The binder covered a largely acidic surface on a response regulator transcription factor, where helices, strands and loops placed aspartates and glutamates alongside glutamines and a few nonpolar side chains. All structures and effects described here were predicted, and none was measured.

Target sequence: MRILLIEDDERIAEPLAEHLTRQYHVVDLAQDGITGLEQAQLAPYDLILLDLMLPSLDGISLCKRLRTKGCKALILMLTAKDTTTDKVIGLDSGADDYLVKPFKIQELAARIRALSRRSPDIRPSIVTYEDLELDPSTHQVTYAGNLLALTPKEYMLLEAFLRSPARVFTRKELLDKLWEFEDISGEETIKTHLKNLRRKLKEAGNKIDIIENVYGIGYRLGKPD

Starting sequence of the 85-residue minibinder: SVKELAKRLEEKFKSLFRQYRDRLKKRKKKGDDEEFKRFKRRIRFYLRGLKSYIKLAEKHGKKGDAEAIKRLKRIYKRFAKRLKQ

Computed backbone of the complex, before any changes:
């Protein structure tokens, strides 16, 4: 999923972003409510993790503004308060759930999974292409029934291609979708991951290279014969 | 708007830069490395957020936002360089 984490405390935000990235999410950070509001309007997020204790614009006001502006992302509030009044106020503002700090990462992960099940637009379905099956809920990929051991980057590349079989992805689009800004990302990084993905597909029995180079443009899923 | 937020972020980082300089002077006087380390970590965190915003604005921003994005990139590079010292 694409997640926006709105949190000004680095002691909370950094471990959380790291964990979510290891769980195959793309995480953007915002350190205040105004920045978070702007980011949510610029890009479509699946989930917003929203700290209620933010500088400049409080989390309740931010949540209300997001919903007024038509934001359809799931919103999980992070709060230090565990009162019934605070919970009702949060949910009345348009949040989908909330989690009291301090929390364990496993509890956060469980709430994210539960929220994903309630939204049909975010609920993952098995993606199939020829002998490939990709299960977004488990991040498992099989080729002709054989499990592939993909890295997170290899999985995300394959998922992008499988979800848009006719689409040519530019190198810039793949970099933007899959890599954090801090990485020195270039054409060689994409080539390396594609090489490894192609190798793993071939080792699993795929005799035809299903990922095509579109010269001078980028990459796409090849058509079957 | 990207232009309005860019102006707001520029002012925020100018203020952070001044605070960084003041804390650097205080460190040299008192040798209080822990306060300086905590503030340096906090600036690094803010730079990470600025970087995320620049990436989004480049991808999703309007055609008229190019100069604002360029200014944010210059701010990012300036502070990132100074933080390495």
């Amino acid at each position: 999923m694409r997640i926006l984490l709105i949190e000004d405390d680095e002691r909370i935000a950094e471990p959380l972003a790291e964990h979510l990235t290891r769980q195959y999410h793309v995480v953007d950070l915002a350190q205040d409510g105004i920045t978070g509001l702007e980011q949510a309007q610029l890009a479509p997020y699946d989930l917003i993790l929203l700290d209620l204790m933010l500088p400049s614009l409080d989390g309740i006001s931010l949540c209300k503004r997001l919903r007024t502006k038509g934001c359809k992302a799931l919103i999980l509030m992070l709060t230090a308060k565990d009162t019934t009044t605070d919970k009702v106020i949060g949910l009345d503002s348009g949040a989908d759930d909330y989690l009291v700090k301090p929390f364990k990462i496993q509890e956060l992960a469980a709430r994210i999974r539960a929220l994903s099940r309630r939204s049909p637009d975010i609920r993952p379905s098995i993606v199939t292409y020829e002998d490939l099956e990709l299960d977004p809920s488990t991040h498992q990929v099989t080729y002709a029934g054989n499990l592939l051991a993909l890295t997170p980057k290899e999985y995300m590349l394959l998922e992008a291609f499988l979800r848009s079989p006719a689409r040519v992805f530019t190198r810039k689009e793949l970099l933007d979708k899959l890599w954090e800004f801090e990485d020195i990302s270039g054409e060689e990084t994409i080539k390396t991951h594609l090489k490894n993905l192609r190798r793993k597909l071939k080792e699993a029995g795929n005799k035809i290279d299903i990922i095509e180079n579109v010269y001078g443009i980028g990459y796409r899923l090849g058509k079957p014969d | 708007s990207v232009k309005e937020l860019a102006k707001r972020l520029e002012e925020k980082f100018k203020s952070l830069f001044r605070q960084y300089r003041d804390r650097l002077k205080k460190r040299k006087k008192k040798g209080d490395d822990e306060e300086f380390k905590r503030f340096k970590r906090r600036i690094r965190f803010y730079l990470r957020g600025l970087k995320s915003y620049i990436k989004l604005a480049e991808k999703h921003g309007k055609k008229g936002d190019a100069e604002a994005i360029k200014r944010l990139k210059r701010i990012y590079k300036r502070f990132a360089k100074r933080l390495k010292q």

In the starting model, the binder's first helix lay against target D32, I34, T35 and E38. Its second helix ran from the acidic stretch around target D8 and E10 to the nonpolar L42 and A43. Each candidate was made from the running best and compared with it.

The first candidate, K12L, lost to the starting design on predicted affinity. Binder K12, in the first helix, had formed a salt bridge with target D32, and the leucine variant could not be placed reliably on the target. Leucine cannot pair with a carboxylate, so the missing charge may have mattered in this design. The substitution was dropped.

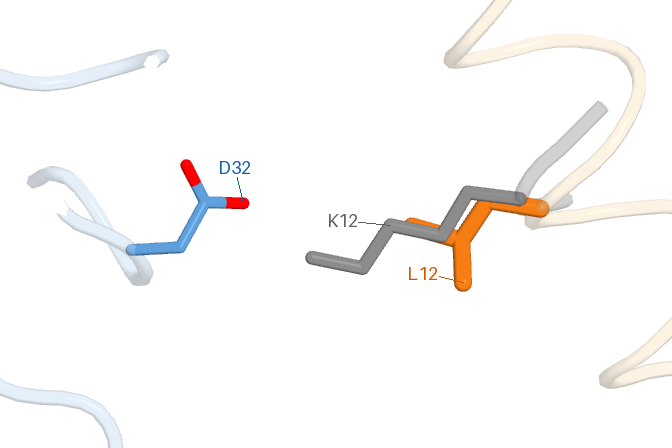
K12L is overlaid on the earlier pose near target D32, with the old side chain gray, the new one orange and target residues blue. The close-ups each come from a single predicted structure, whose polar contacts are dashed; the discussion ignores those that don't recur across predictions.

With E11R and L50A, the modelled complex was about as stable as before. Neither binder position, in the first and second helices respectively, touched the target consistently before or after. Elsewhere, the salt bridges from binder K12 to target D32 and binder R42 to target D8 disappeared without evident cost. The starting design remained the running best.

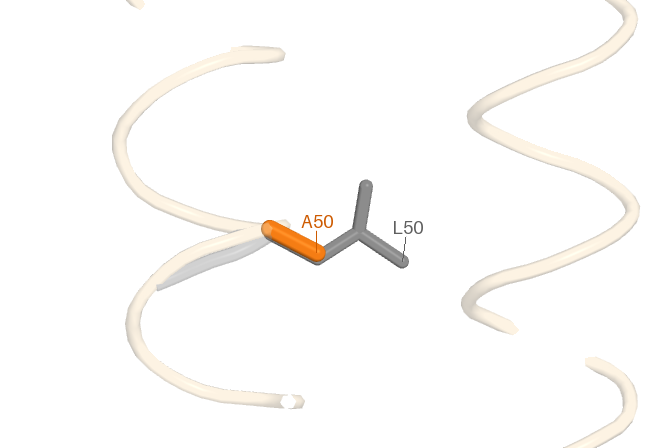
L50A is shown with no target residue close enough to be drawn.

For R48M with H60Y, the affinity prediction was an improvement over the running best. In the second helix, binder M48 kept the arginine's contact with target L29 and also lay against E14. Binder Y60 extended the histidine's packing on target L42 and A43 to P44, a nonpolar patch plausibly suited to a larger ring. Binder S52 also gained a hydrogen bond to the backbone of target L29. Neither substitution could be credited alone, and both were carried forward.

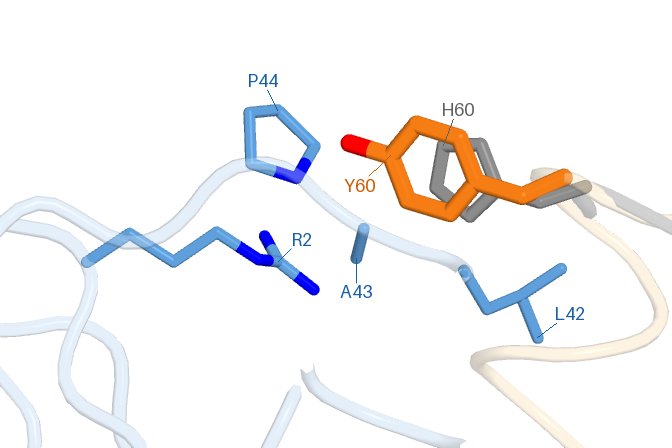
H60Y is shown with target R2, L42, A43 and P44.

What K12M and Y46I produced was much weaker predicted binding. They removed the binder lysine that paired with target D32 and the second-helix tyrosine that rested on target Q31, and no dependable pose emerged. The loss of the charge, the ring or both could have been responsible. The pair was discarded.

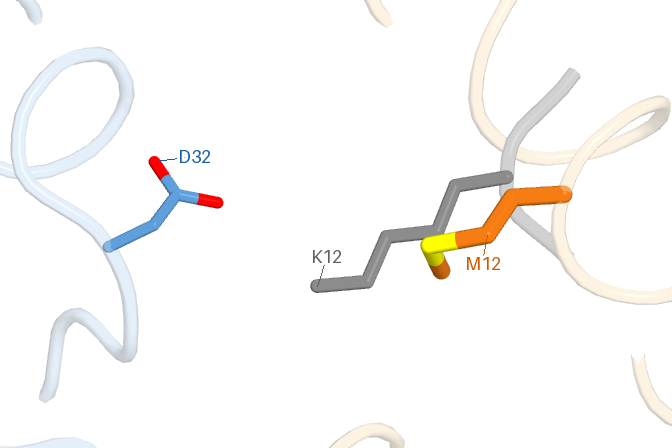
K12M is overlaid on the earlier pose beside target D32.

S52D with L56M was strongly unfavorable for computed binding. In the second helix, binder S52 had hydrogen-bonded to the backbone of target L29, while binder L56 had packed against target Q39, L42 and A43. The variant's position on the target was uncertain. An aspartate near target D28 might have been repelled, although the methionine's share was unknown. The running best was unchanged.

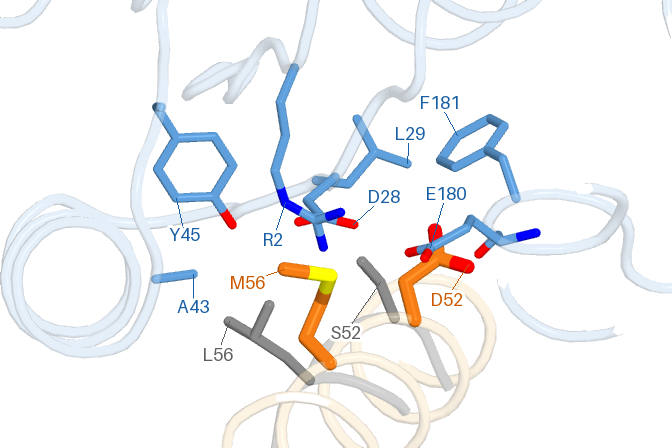
S52D and L56M are overlaid on the earlier pose among target residues including D28, L29, A43 and F181.

Compared with the running best, L56A alone was predicted to bind better. Where the leucine had packed against target Q39, L42 and A43, alanine only grazed these residues and the nearby D28 and Y45. New contacts appeared around it: binder S52 met target D28, binder Y53 met target L42, and binder K55 formed a salt bridge with target E180. The smaller side chain may have let the second helix settle more favorably. L56A was kept.

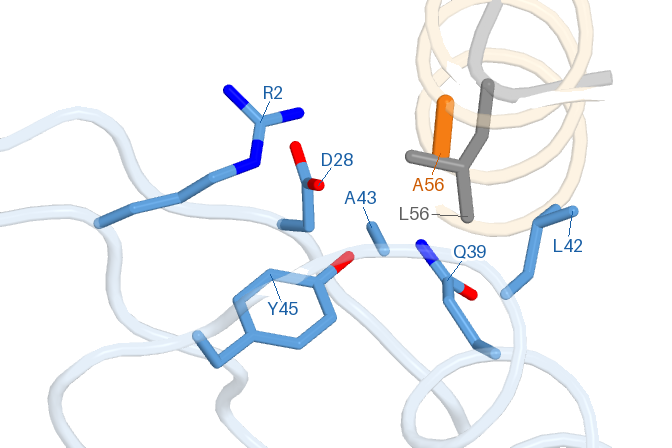
L56A is shown with target R2, D28, Q39, L42, A43 and Y45.

Against the running best, the I54R candidate lost heavily on predicted affinity. Binder I54, in the second helix, had lain against target F181, and the arginine variant yielded no trustworthy pose. Replacing a branched hydrophobic side chain with a long, charged one probably disturbed that contact or the binder's own packing, despite the acidic target D176 nearby. I54 was retained.

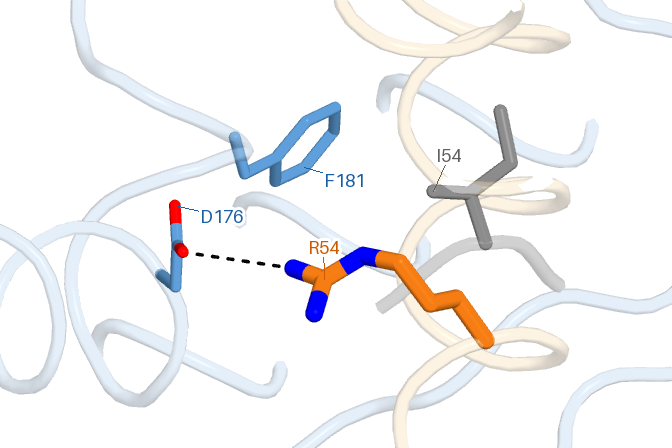
I54R is shown with target D176 and F181.

Once the binder acquired R42K and Y53F, both in the second helix, the modelled complex was more stable. Binder K42 kept the salt bridge to target E10 but not that to D8, and binder F53, lacking the hydroxyl, stayed on target Q39 but left L42. Binder R8 and K12 also lost their salt bridges to target D32, and R8 its contact with target I34. These losses did not explain the gain. Both substitutions entered the running best.

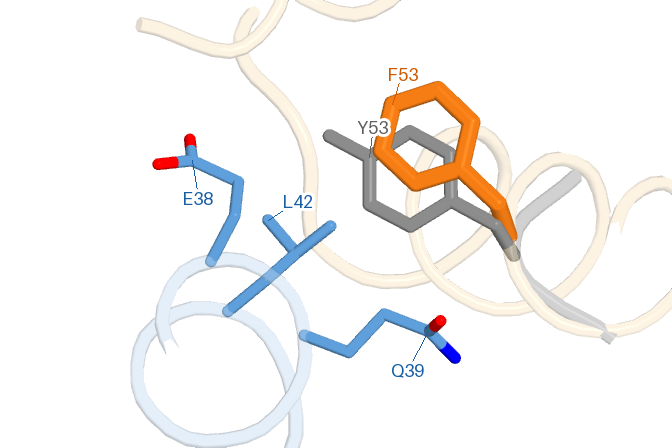
Y53F is shown with target E38, Q39 and L42.

The expected affinity with L5V and M48R was an improvement over the running best. In the first helix, binder V5 kept the leucine's contacts with target T35 and E38 and added I34. Binder M48 had packed against target E14 and L29, whereas the restored arginine formed salt bridges with target E14 and E182, a natural match for its charge. Binder S52 switched its hydrogen bond from the target L29 backbone to Q39. Both substitutions were carried forward, with their separate contributions unresolved.

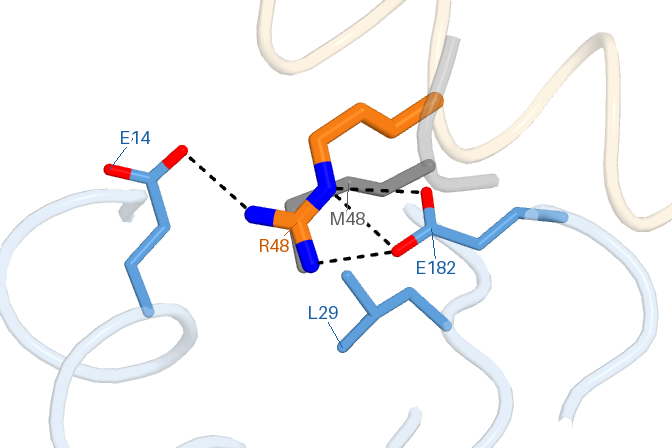
M48R is shown with target E14, L29 and E182.

F45Y and K63P together left predicted binding essentially unaltered. Binder F45, in the second helix, had contacted target D8, D9, E10, A13, E14 and Q31. Tyrosine added a hydrogen bond to the target E7 backbone and packing against L29, but gave up D8, D9 and E14, which may have been an even trade. Binder position 63, in the third helix, made no persistent target contact as either residue. Neither substitution was kept.

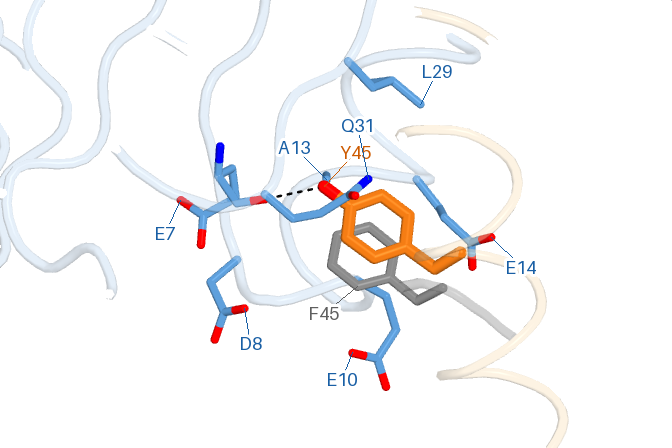
F45Y is shown with target E7, D8, E10, A13, E14, L29 and Q31.

G49W with G61I was highly unfavorable for modelled binding. Binder G49, in the second helix, had only brushed target L29 and Q31, as binder G61, in a loop, had brushed target L42. No reliable bound arrangement was found for the variant. Tryptophan may have lacked room at the interface, or isoleucine may have strained a loop that relied on glycine's flexibility. Both glycines stayed.

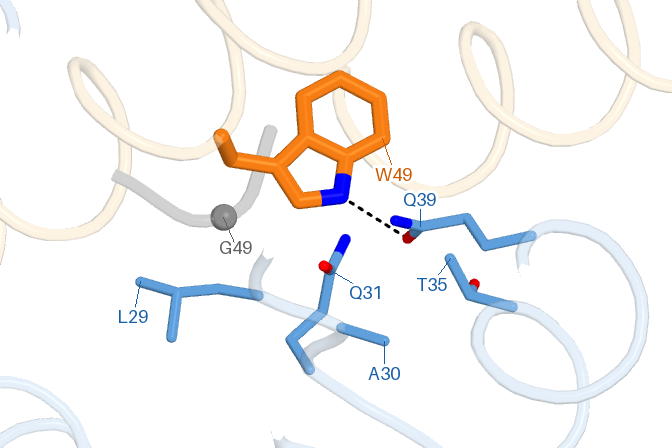
G49W is shown with target L29, A30, Q31, T35 and Q39.

Relative to the running best, V2K with G49N was predicted to bind far worse. At the start of the first helix, binder K2 still packed against target E38 and L42 but exchanged a backbone hydrogen bond to E38 for a salt bridge. Binder N49 pressed on target L29 and hydrogen-bonded to Q31, while binder F45 lost its own backbone hydrogen bond to Q31 and its contact with target D9. A side chain at position 49 may have displaced its neighbor, consistent with the G49W result, although neither candidate isolated that position. The pair was dropped.

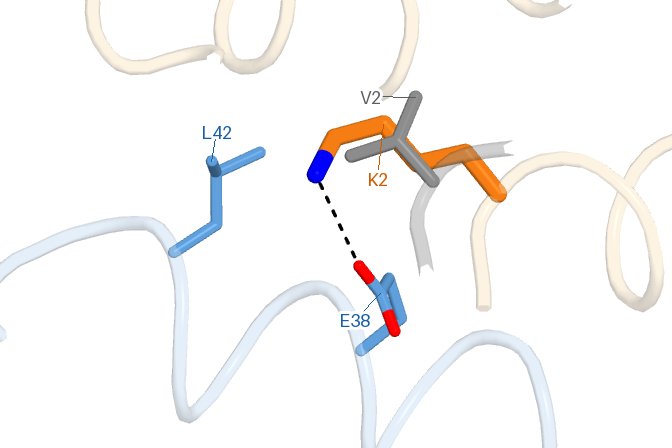
V2K is shown with target E38 and L42.

The candidate carrying F45Y and K59R tied with the running best on predicted affinity. Binder Y45 again reached target L29 and the E7 backbone while leaving D8 and D9. Late in the second helix, binder R59 preserved the lysine's salt bridge to target D176 and remained near the like-charged target K172, now packing against it. Both changes were chemically conservative, and neither was adopted.

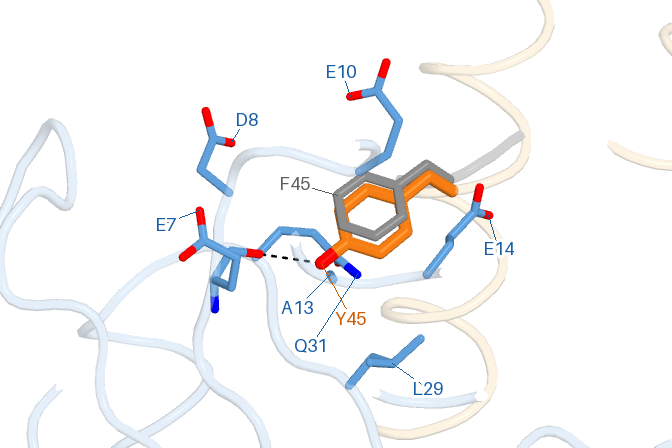
F45Y is shown among target E7, D8, E10, A13, E14, L29 and Q31.

With F45M and Y60M, the computed complex was much less stable. The pose shifted, and binder M45 touched target A17 and L29 in place of the phenylalanine's broad footprint and backbone hydrogen bond to target Q31. Binder M60 kept target L42 but lost A43 and P44. Flexible methionine apparently replaced a flat ring poorly at one or both sites. The aromatic residues were retained.

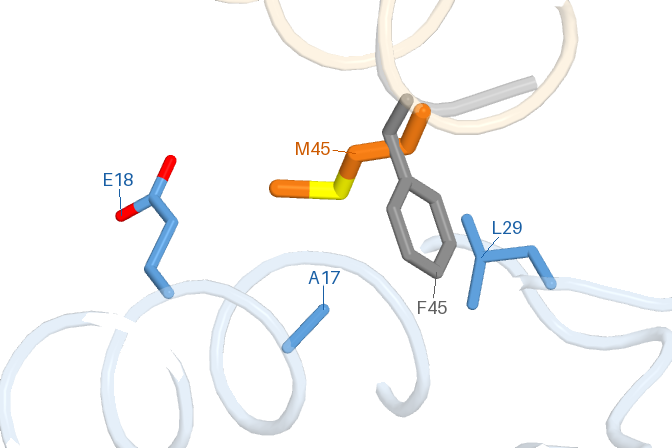
F45M is shown with target A17, E18 and L29, with the old binder overlaid on the new pose.

For F53Y with K59H, the affinity prediction was a decline from the running best. Binder Y53 added target Q39 and L42 to the phenylalanine's contacts with T35 and E38. Binder H59 removed the like-charge approach to target K172 but replaced the salt bridge to target D176 with a hydrogen bond. The lost ion pair or the cost of burying a hydroxyl could have outweighed the extra packing. Neither substitution was kept.

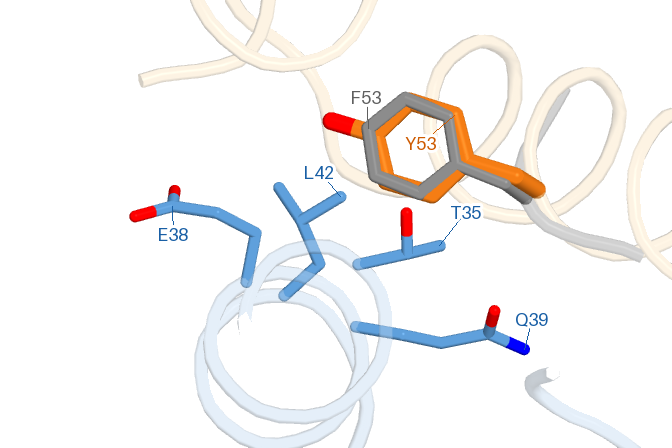
F53Y is shown with target T35, E38, Q39 and L42.

K42R produced no appreciable change in predicted binding. Lysine and arginine at this binder position each formed a salt bridge with target E10, suggesting that either positive side chain served. This hinted that Y53F had driven the earlier gain shared with R42K, although the surrounding sequence had since changed. K42 stayed.

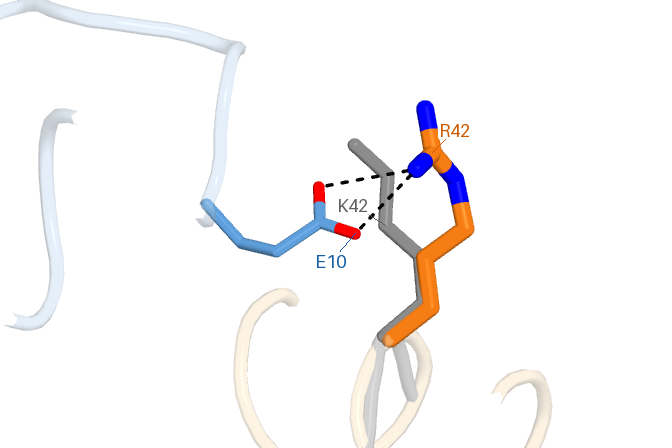
K42R is shown with target E10, with the old binder overlaid on the new pose.

The best design overall carried L5V, R42K, Y53F, L56A and H60Y, with position 48 back at its original arginine. It was predicted to bind far better than the start, and its interface was modelled with confidence.

Final sequence: SVKEVAKRLEEKFKSLFRQYRDRLKKRKKKGDDEEFKRFKRKIRFYLRGLKSFIKAAEKYGKKGDAEAIKRLKRIYKRFAKRLKQ

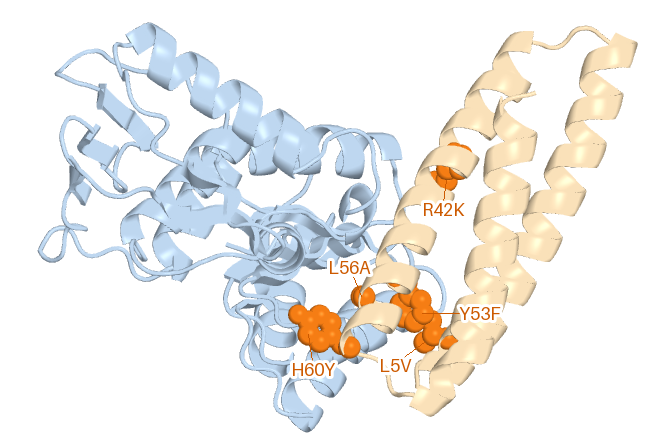
The final complex is shown with the target pale blue, the binder pale orange and the side chains that differ from the start as orange spheres.

The predictions favored an interface carried mainly by the binder's second helix, with aromatic side chains at position 45 (against target D8 to E10, A13, E14 and Q31), position 53 (target T35 and E38) and position 60 (target L42 to P44). Positive residues at binder positions 42, 48 and 59 met target E10, the E14 and E182 pair, and D176, respectively. Binder Y46 and S52 supplied hydrogen bonds to target D8 and Q39, while the compact, nonpolar binder V2 and V5 covered the target helix around E38.

Between the anchors, the predictions favored small side chains: alanine at binder position 56 and, less certainly, glycine at 49. They disfavored leucine in place of binder K12 and arginine in place of the hydrophobic I54. On the weaker evidence of paired substitutions, they also argued against an acid at position 52, added bulk at 49, and methionine in place of the rings at 45 and 60.